The target was an XRE family transcriptional regulator from the Bacteroidota/Chlorobiota group.

Target sequence: MSKSVVKSEIELFAINKAKKLREEANLSQSELAFKLGVSNGFIGQVESIKFPSKYNLDHIDKLALIFNCSPKEFLPELPINKNSEEFLL

Starting minibinder sequence: SAEVEAFLRYLRRALEQLSEEDVLDVIEELRDELRHIERKGAPPEEIEDQRRYVAVAEAIYRRRFQ

Here is the predicted structure of the unmutated complex.
């Protein structure tokens, strides 16, 4: 059984939060791309579960500014990886 | 625009390599965004670009799987 995992759970957490805020603000993917200073298709790529594109920390900082929230909102309150030994290896 | 053409090239390359199920998922994601920008009344050029992304993805699907 093969696994096709192109984004980690923590990456998806940030992506899903940003998408929720984008939709609540009634912003198109193109409009958010412009505000973030990224290419026109980047948000669509990031929000797609089939593409490997993801937000980096500089993006997260700018998203927090755009949505007027703490950068912490894009990270879970507690670690997602409950098996920390796998993470450390 | 050059950014639109670059995204279309990227989209075509990706959709040529994805499974049928994954291509359908991408198409639905593109359609969802189109519905969103149509509902909010985005500028006509933005809507037309998104329609083009959907149309290209649908054409690739039909060619590969129908």
């Amino acid at each position: 059984m093969s696994k096709s995992v192109v984004k980690s759970e923590i990456e998806l957490f940030a992506i899903n939060k940003a998408k929720k805020l984008r939709e609540e603000a009634n912003l198109s993917q193109s409009e958010l791309a412009f505000k973030l200073g990224v290419s026109n298709g980047f948000i669509g790529q990031v929000e797609s579960i089939k593409f490997p594109s993801k937000y980096n920390l500089d993006h997260i900082d700018k998203l927090a500014l755009i949505f007027n929230c703490s950068p912490k909102e894009f990270l879970p309150e507690l670690p997602i990886n409950k098996n920390s030994e796998e993470f450390l290896l | 625009s050059a950014e639109v053409e670059a995204f279309l090239r990227y989209l075509r390359r990706a959709l040529e390599q994805l499974s049928e199920e994954d291509v359908l998922d991408v198409i639905e994601e593109l359609r969802d965004e189109l519905r969103h920008i149509e509902r909010k009344g985005a500028p006509p050029e933005e809507i037309e670009d998104q329609r083009r992304y959907v149309a290209v993805a649908e054409a690739i699907y039909r060619r590969r799987f129908q």

Every structure and binding outcome here was a computed prediction, and nothing was measured.

Round 1 applied F7->N/I37->S to the starting binder, the first baseline, and was predicted to be severely damaging. Binder F7 had rested against target G41 and Q45, and binder I37 against target S28. The variant had no reliable placement, possibly because smaller polar side chains removed packing from two helices at once.

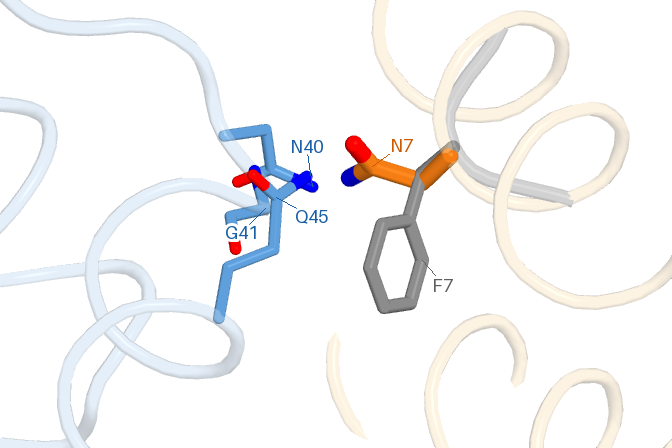
F7->N near target N40, G41 and Q45, overlaid on the baseline pose, with the old side chain gray, the new one orange and target residues blue. Dashes in these pictures mark polar contacts in a single prediction; the text follows the consensus of the predictions, so the two can differ.

In round 2, D22->L/E46->D was also predicted to be highly damaging. Binder D22 had formed a salt bridge with target K50, and binder E46 had hydrogen-bonded to target S28. Leucine has no charge to pair with lysine, and aspartate has less reach than glutamate, but without a dependable complex neither explanation could be checked.

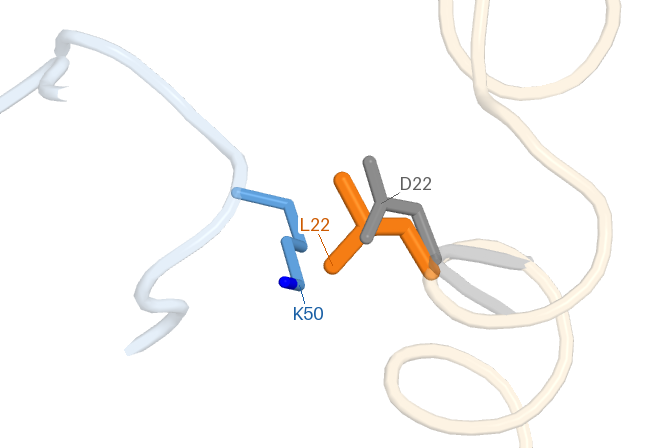
D22->L beside target K50, overlaid on the baseline pose.

Round 3 tried E33->D/H36->F/Y53->F, a combination predicted to be damaging. Binder E33 had made a salt bridge to target R22 and a hydrogen bond to the backbone of target Q29. Binder H36 had hydrogen-bonded to target R22 and N26, while binder Y53 only grazed target N40. The variant's position was uncertain, and disruption of the polar network around R22 was one plausible cause.

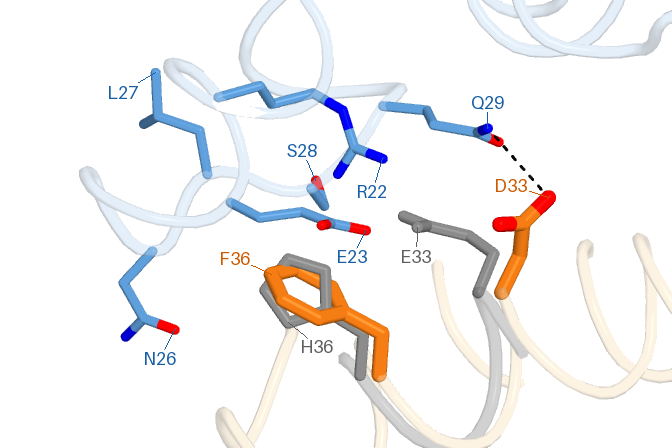
H36->F/E33->D with target R22, E23, N26, L27, S28 and Q29.

The prediction for round 4, E3->N/F7->A/V26->S, was that it would be damaging. Binder E3 had lain against target N40, F7 against target G41 and Q45, and V26 against target K50. Each replacement was smaller, suggesting lost packing, although no trustworthy pose emerged. The starting sequence remained the baseline.

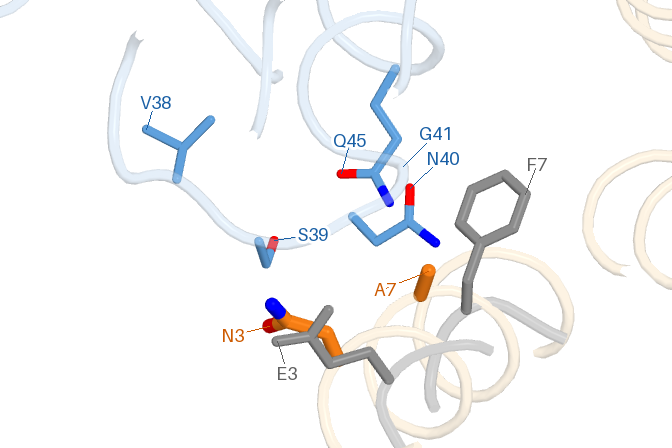
E3->N/F7->A with target V38, S39, N40, G41 and Q45.

Round 5 introduced L18->M/D25->E, which was predicted to be advantageous and became the baseline. In the binder's loop, L18 had scarcely reached target K50, whereas M18 packed against both K50 and F51. Binder E25 still lay against target K50 but lacked the salt bridge that D25 had made. Flexible methionine may have fitted the aromatic ring and the lysine's hydrocarbon stem better, though its effect was not isolated.

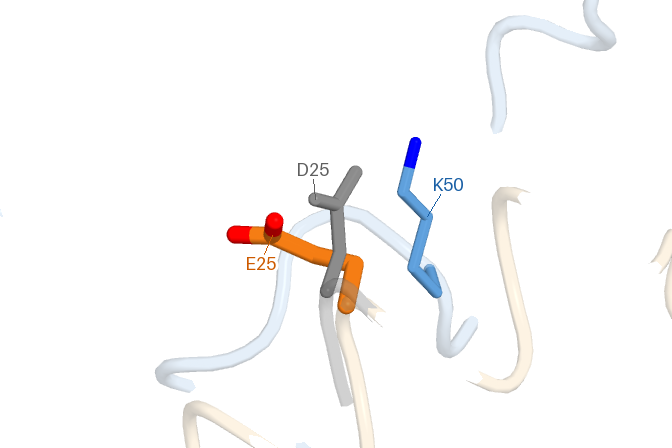
D25->E beside target K50.

F7->M/E48->N, in round 6, was predicted to be damaging. Binder M7 kept the contact with target G41 but lost the one that phenylalanine had made with Q45. Binder position 48 had no persistent target contact in either form. The lost packing offered a possible explanation, but an indirect effect of the helix 3 change could not be excluded.

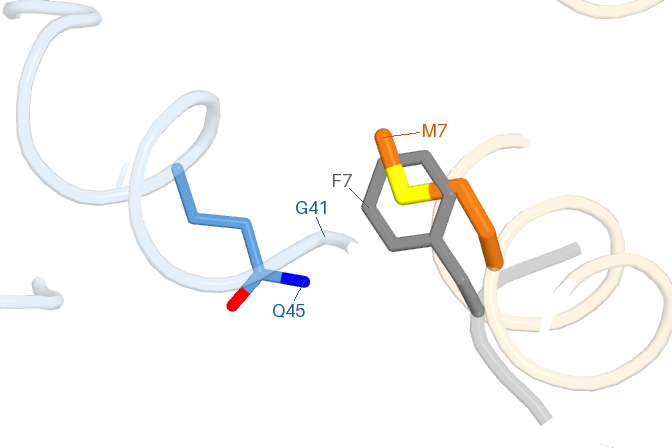
F7->M with target G41 and Q45.

Round 7 combined E21->D/K40->M/Y53->V and was predicted to be tolerated, with essentially no net effect. Binder M40 gave up lysine's salt bridge to target E31 and its hydrogen bond to the backbone of target N26, while packing against N26 and L27. Binder V53 lost tyrosine's hydrogen bond to target N40, and position 21 stayed out of steady contact. New contacts from binder E3 to target N40, and from binder H36 to target E23 and L27, may have compensated. The changes were not carried forward.

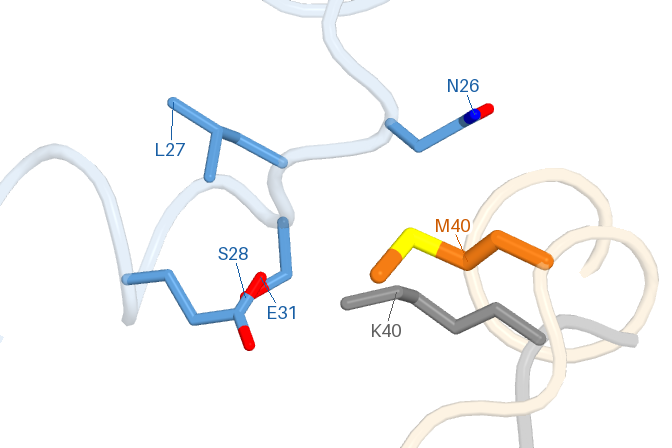
K40->M with target N26, L27, S28 and E31.

For round 8, V4->S/E33->Q was predicted to be very damaging. Binder V4 had only brushed target N40, whereas binder E33 had engaged target R22 and Q29. Glutamine has nearly the shape of glutamate but cannot form a salt bridge, so the missing charge was the likelier cause. The variant could not be placed reliably enough to confirm this.

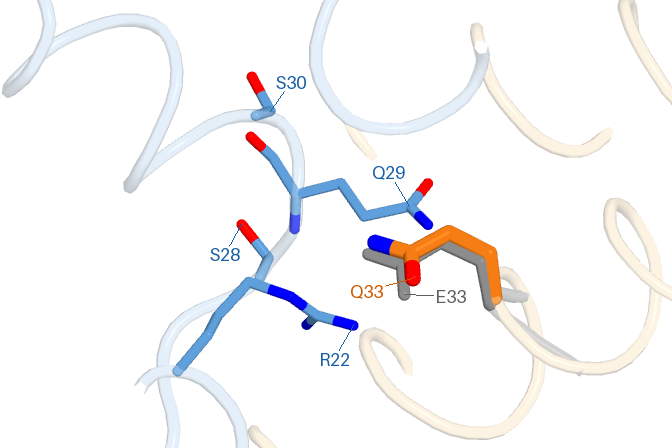
E33->Q near target R22, S28, Q29 and S30, overlaid on the baseline pose.

Round 9 brought E3->H/E29->D/E33->R, predicted to be severely damaging as well. Binder E3 had made only glancing contact with target S39 and N40, but binder E29 had hydrogen-bonded to target S48. No convincing complex was found. Shortening E29 may have broken that bond, and arginine at binder position 33 would have put a positive charge next to target R22 in place of a salt bridge.

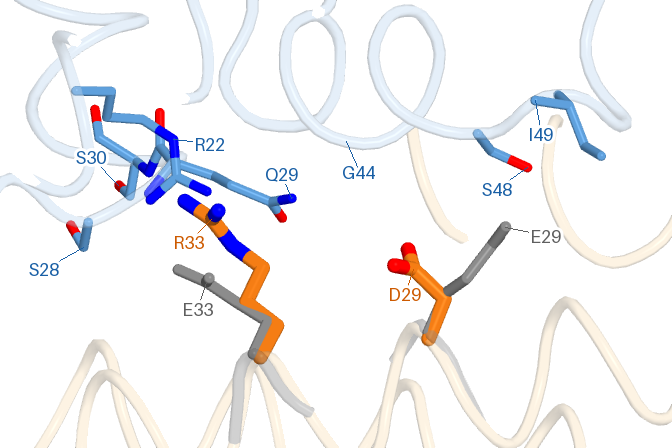
E33->R/E29->D near target R22, S28, Q29, S30, G44, S48 and I49, overlaid on the baseline pose.

In round 10, F7->M/H36->F/I37->V was predicted to be advantageous, and all three changes entered the baseline. Binder F36 traded histidine's hydrogen bond to target N26 for packing across target E23, N26, L27 and S28. Binder M7 again lacked the contact with target Q45, and V37 only skimmed target S28. Elsewhere, binder E3 settled against target N40, and binder E29 hydrogen-bonded to the backbone of target I49. The broad aromatic contact plausibly outweighed the losses, although F36 had not been enough alongside D33 and F53 in round 3.

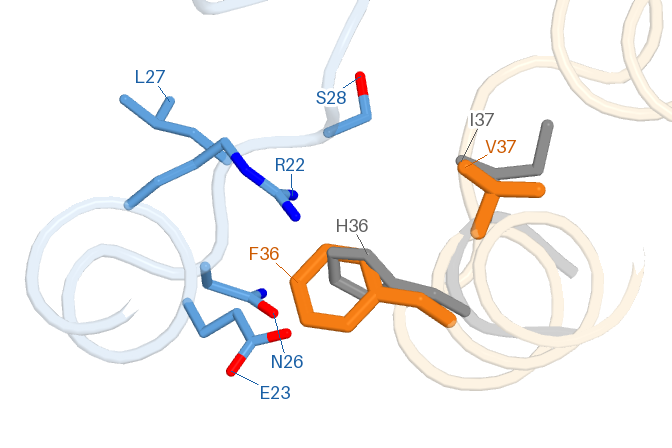
H36->F/I37->V with target R22, E23, N26, L27 and S28.

Round 11, E21->Q/E25->G/E33->D, was predicted to be strongly damaging. Binder E21 had made no lasting target contact, while E25 had leaned on target I49 and K50. Glycine removed that side chain and may have loosened helix 2, and binder D33 may have been too short to span target R22 and Q29. Both ideas remained inferences, since the variant had no credible pose.

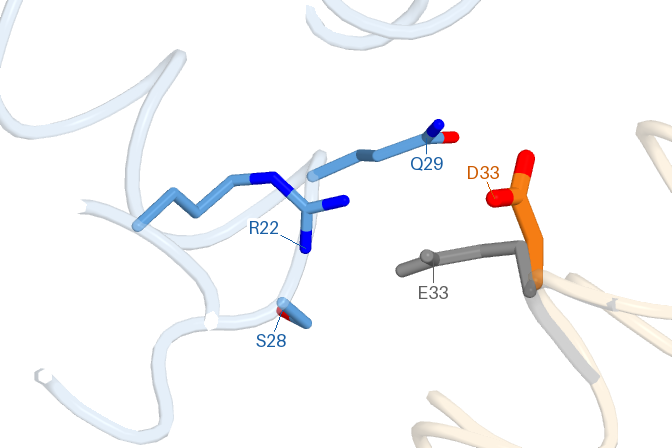
E33->D near target R22, S28 and Q29, overlaid on the baseline pose.

With M18->L/E25->D/F36->H, round 12 returned three positions to their starting residues and was predicted to be highly damaging. Binder M18 had covered target K50 and F51, E25 had met target I49 and K50, and F36 had spread over the patch around target N26. The resulting placement was unreliable. Only M7 and V37 now differed from the start, which suggested that these two had depended on the other accepted changes.

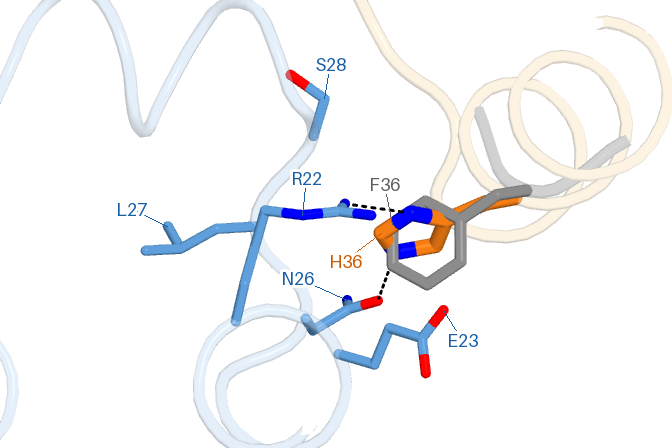
F36->H with target R22, E23, N26, L27 and S28.

Round 13 made M7->Q/A42->S/I60->V, a set predicted to be advantageous and adopted as the baseline. Binder Q7 preserved the packing against target G41 and added a hydrogen bond to target Q45, whose amide suits a polar partner. Binder E3 also gained contact with target S39, and binder E25 formed a salt bridge with target K50. Binder positions 42 and 60 had no steady target contact, making Q7 the most direct explanation, though it was not tested alone.

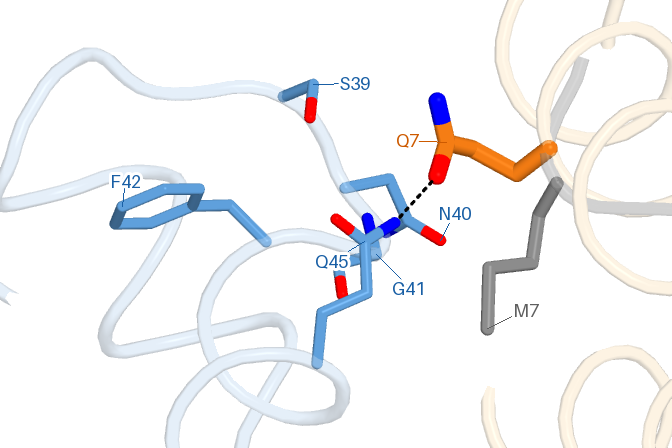
M7->Q with target S39, N40, G41, F42 and Q45.

Q7->N/M18->E/V37->S followed in round 14 and was predicted to be very damaging. The shorter binder N7 hardly reached target G41 and Q45, and the hydrogen bond disappeared. Binder E18 gained a salt bridge to target K50 but left F51, while position 37 still only grazed target S28. Binder E25 also lost its packing against target K50, and E46 its hydrogen bond to target S30. The added charge pair apparently could not offset these losses.

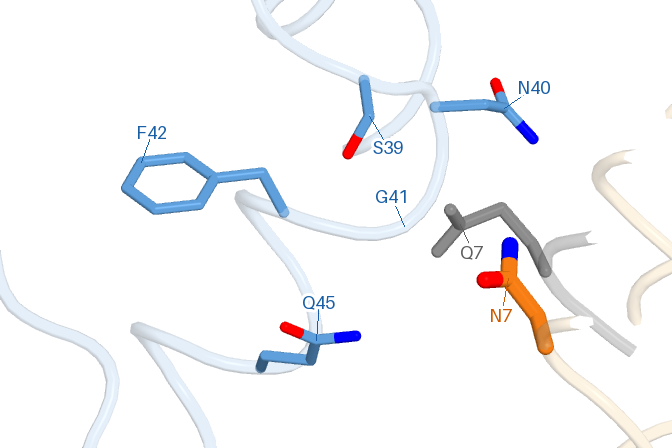
Q7->N with target S39, N40, G41, F42 and Q45.

Round 15 tested L11->W/F36->Y/K40->H, which was predicted to be severely damaging. Binder W11 packed against target G44, Q45 and F51, where leucine had only brushed F51. Binder Y36 hydrogen-bonded to the backbone of target N26 and L27 but no longer packed against E23 or N26. Binder H40 lost the salt bridge to target E31 and the backbone bond to N26, and binder E46 lost its bond to target S30. The losses may have outweighed the gains, but the contacts did not single out a cause.

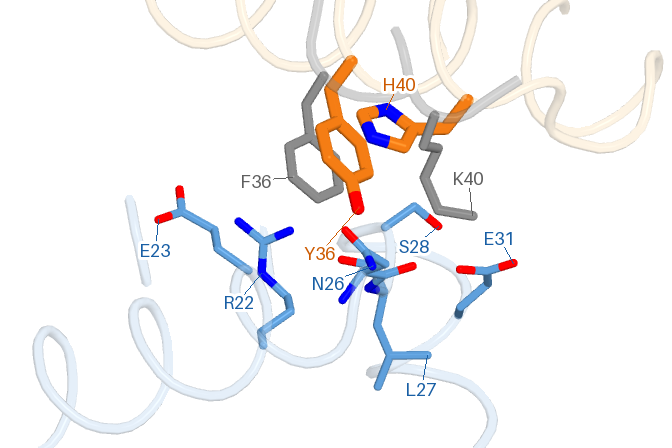
F36->Y/K40->H with target R22, E23, N26, L27, S28 and E31.

In round 16, the pair E3->S/K40->W was predicted to be strongly damaging. Binder E3 had packed against target S39 and N40 and hydrogen-bonded to the N40 backbone, whereas S3 scarcely reached N40. Binder W40 stayed against target N26 but made neither of lysine's polar interactions, and the bond from binder E46 to target S30 vanished again. Because round 7 had tolerated the loss of K40, the missing salt bridge seemed an incomplete explanation. The shorter S3 or the bulk of tryptophan may have contributed.

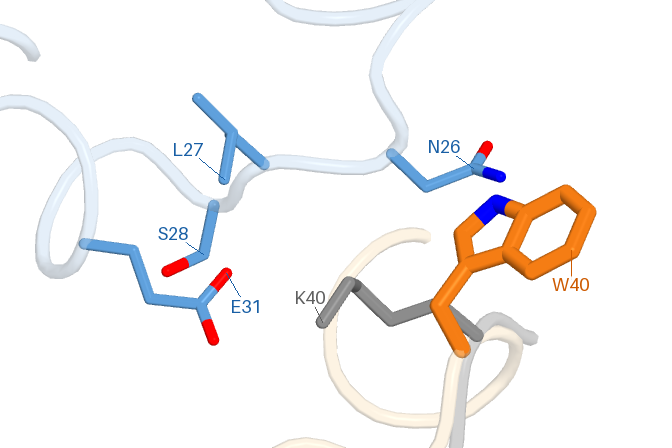
K40->W with target N26, L27, S28 and E31.

The best design was the baseline from round 13, carrying F7->Q/L18->M/D25->E/H36->F/I37->V/A42->S/I60->V. Together these changes were predicted to be highly advantageous relative to the start, and the interface was modelled with confidence.

Final sequence: SAEVEAQLRYLRRALEQMSEEDVLEVIEELRDELRFVERKGSPPEEIEDQRRYVAVAEAVYRRRFQ

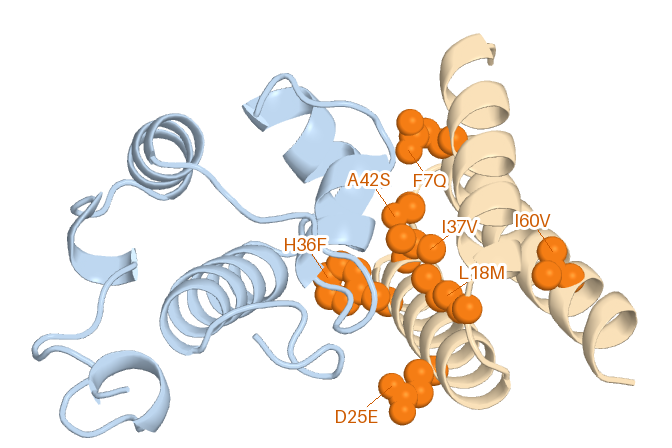
The final complex, with the target pale blue, the binder pale orange and side chains that differ from the start shown as orange spheres.

Overall, the predictions favored a binder that met this target's basic residues with acids from helix 2: E33 for target R22, and D22 and E25 for target K50. They favored nonpolar packing around target K50 and F51, supplied by binder Y10, A14, M18 and V26, and a phenylalanine at binder position 36 across target E23, N26, L27 and S28. Long polar side chains completed the interface, with binder Q7 reaching target Q45, E3 and Y53 reaching target N40, E29 reaching target S48, and E46 reaching target S28 and S30. Lysine at binder position 40 suited target N26 and E31, although methionine was tolerated there in one combination.

The predictions disfavored every variant that replaced binder E33, whether by shortening it, neutralizing it or reversing its charge. They also disfavored variants with short side chains at binder position 7, leucine at 22, glutamate at 18, glycine at 25 or a ring at 40. Since all changes came in groups, these preferences were inferred from combinations, and the most consistently supported was to keep a glutamate facing target R22.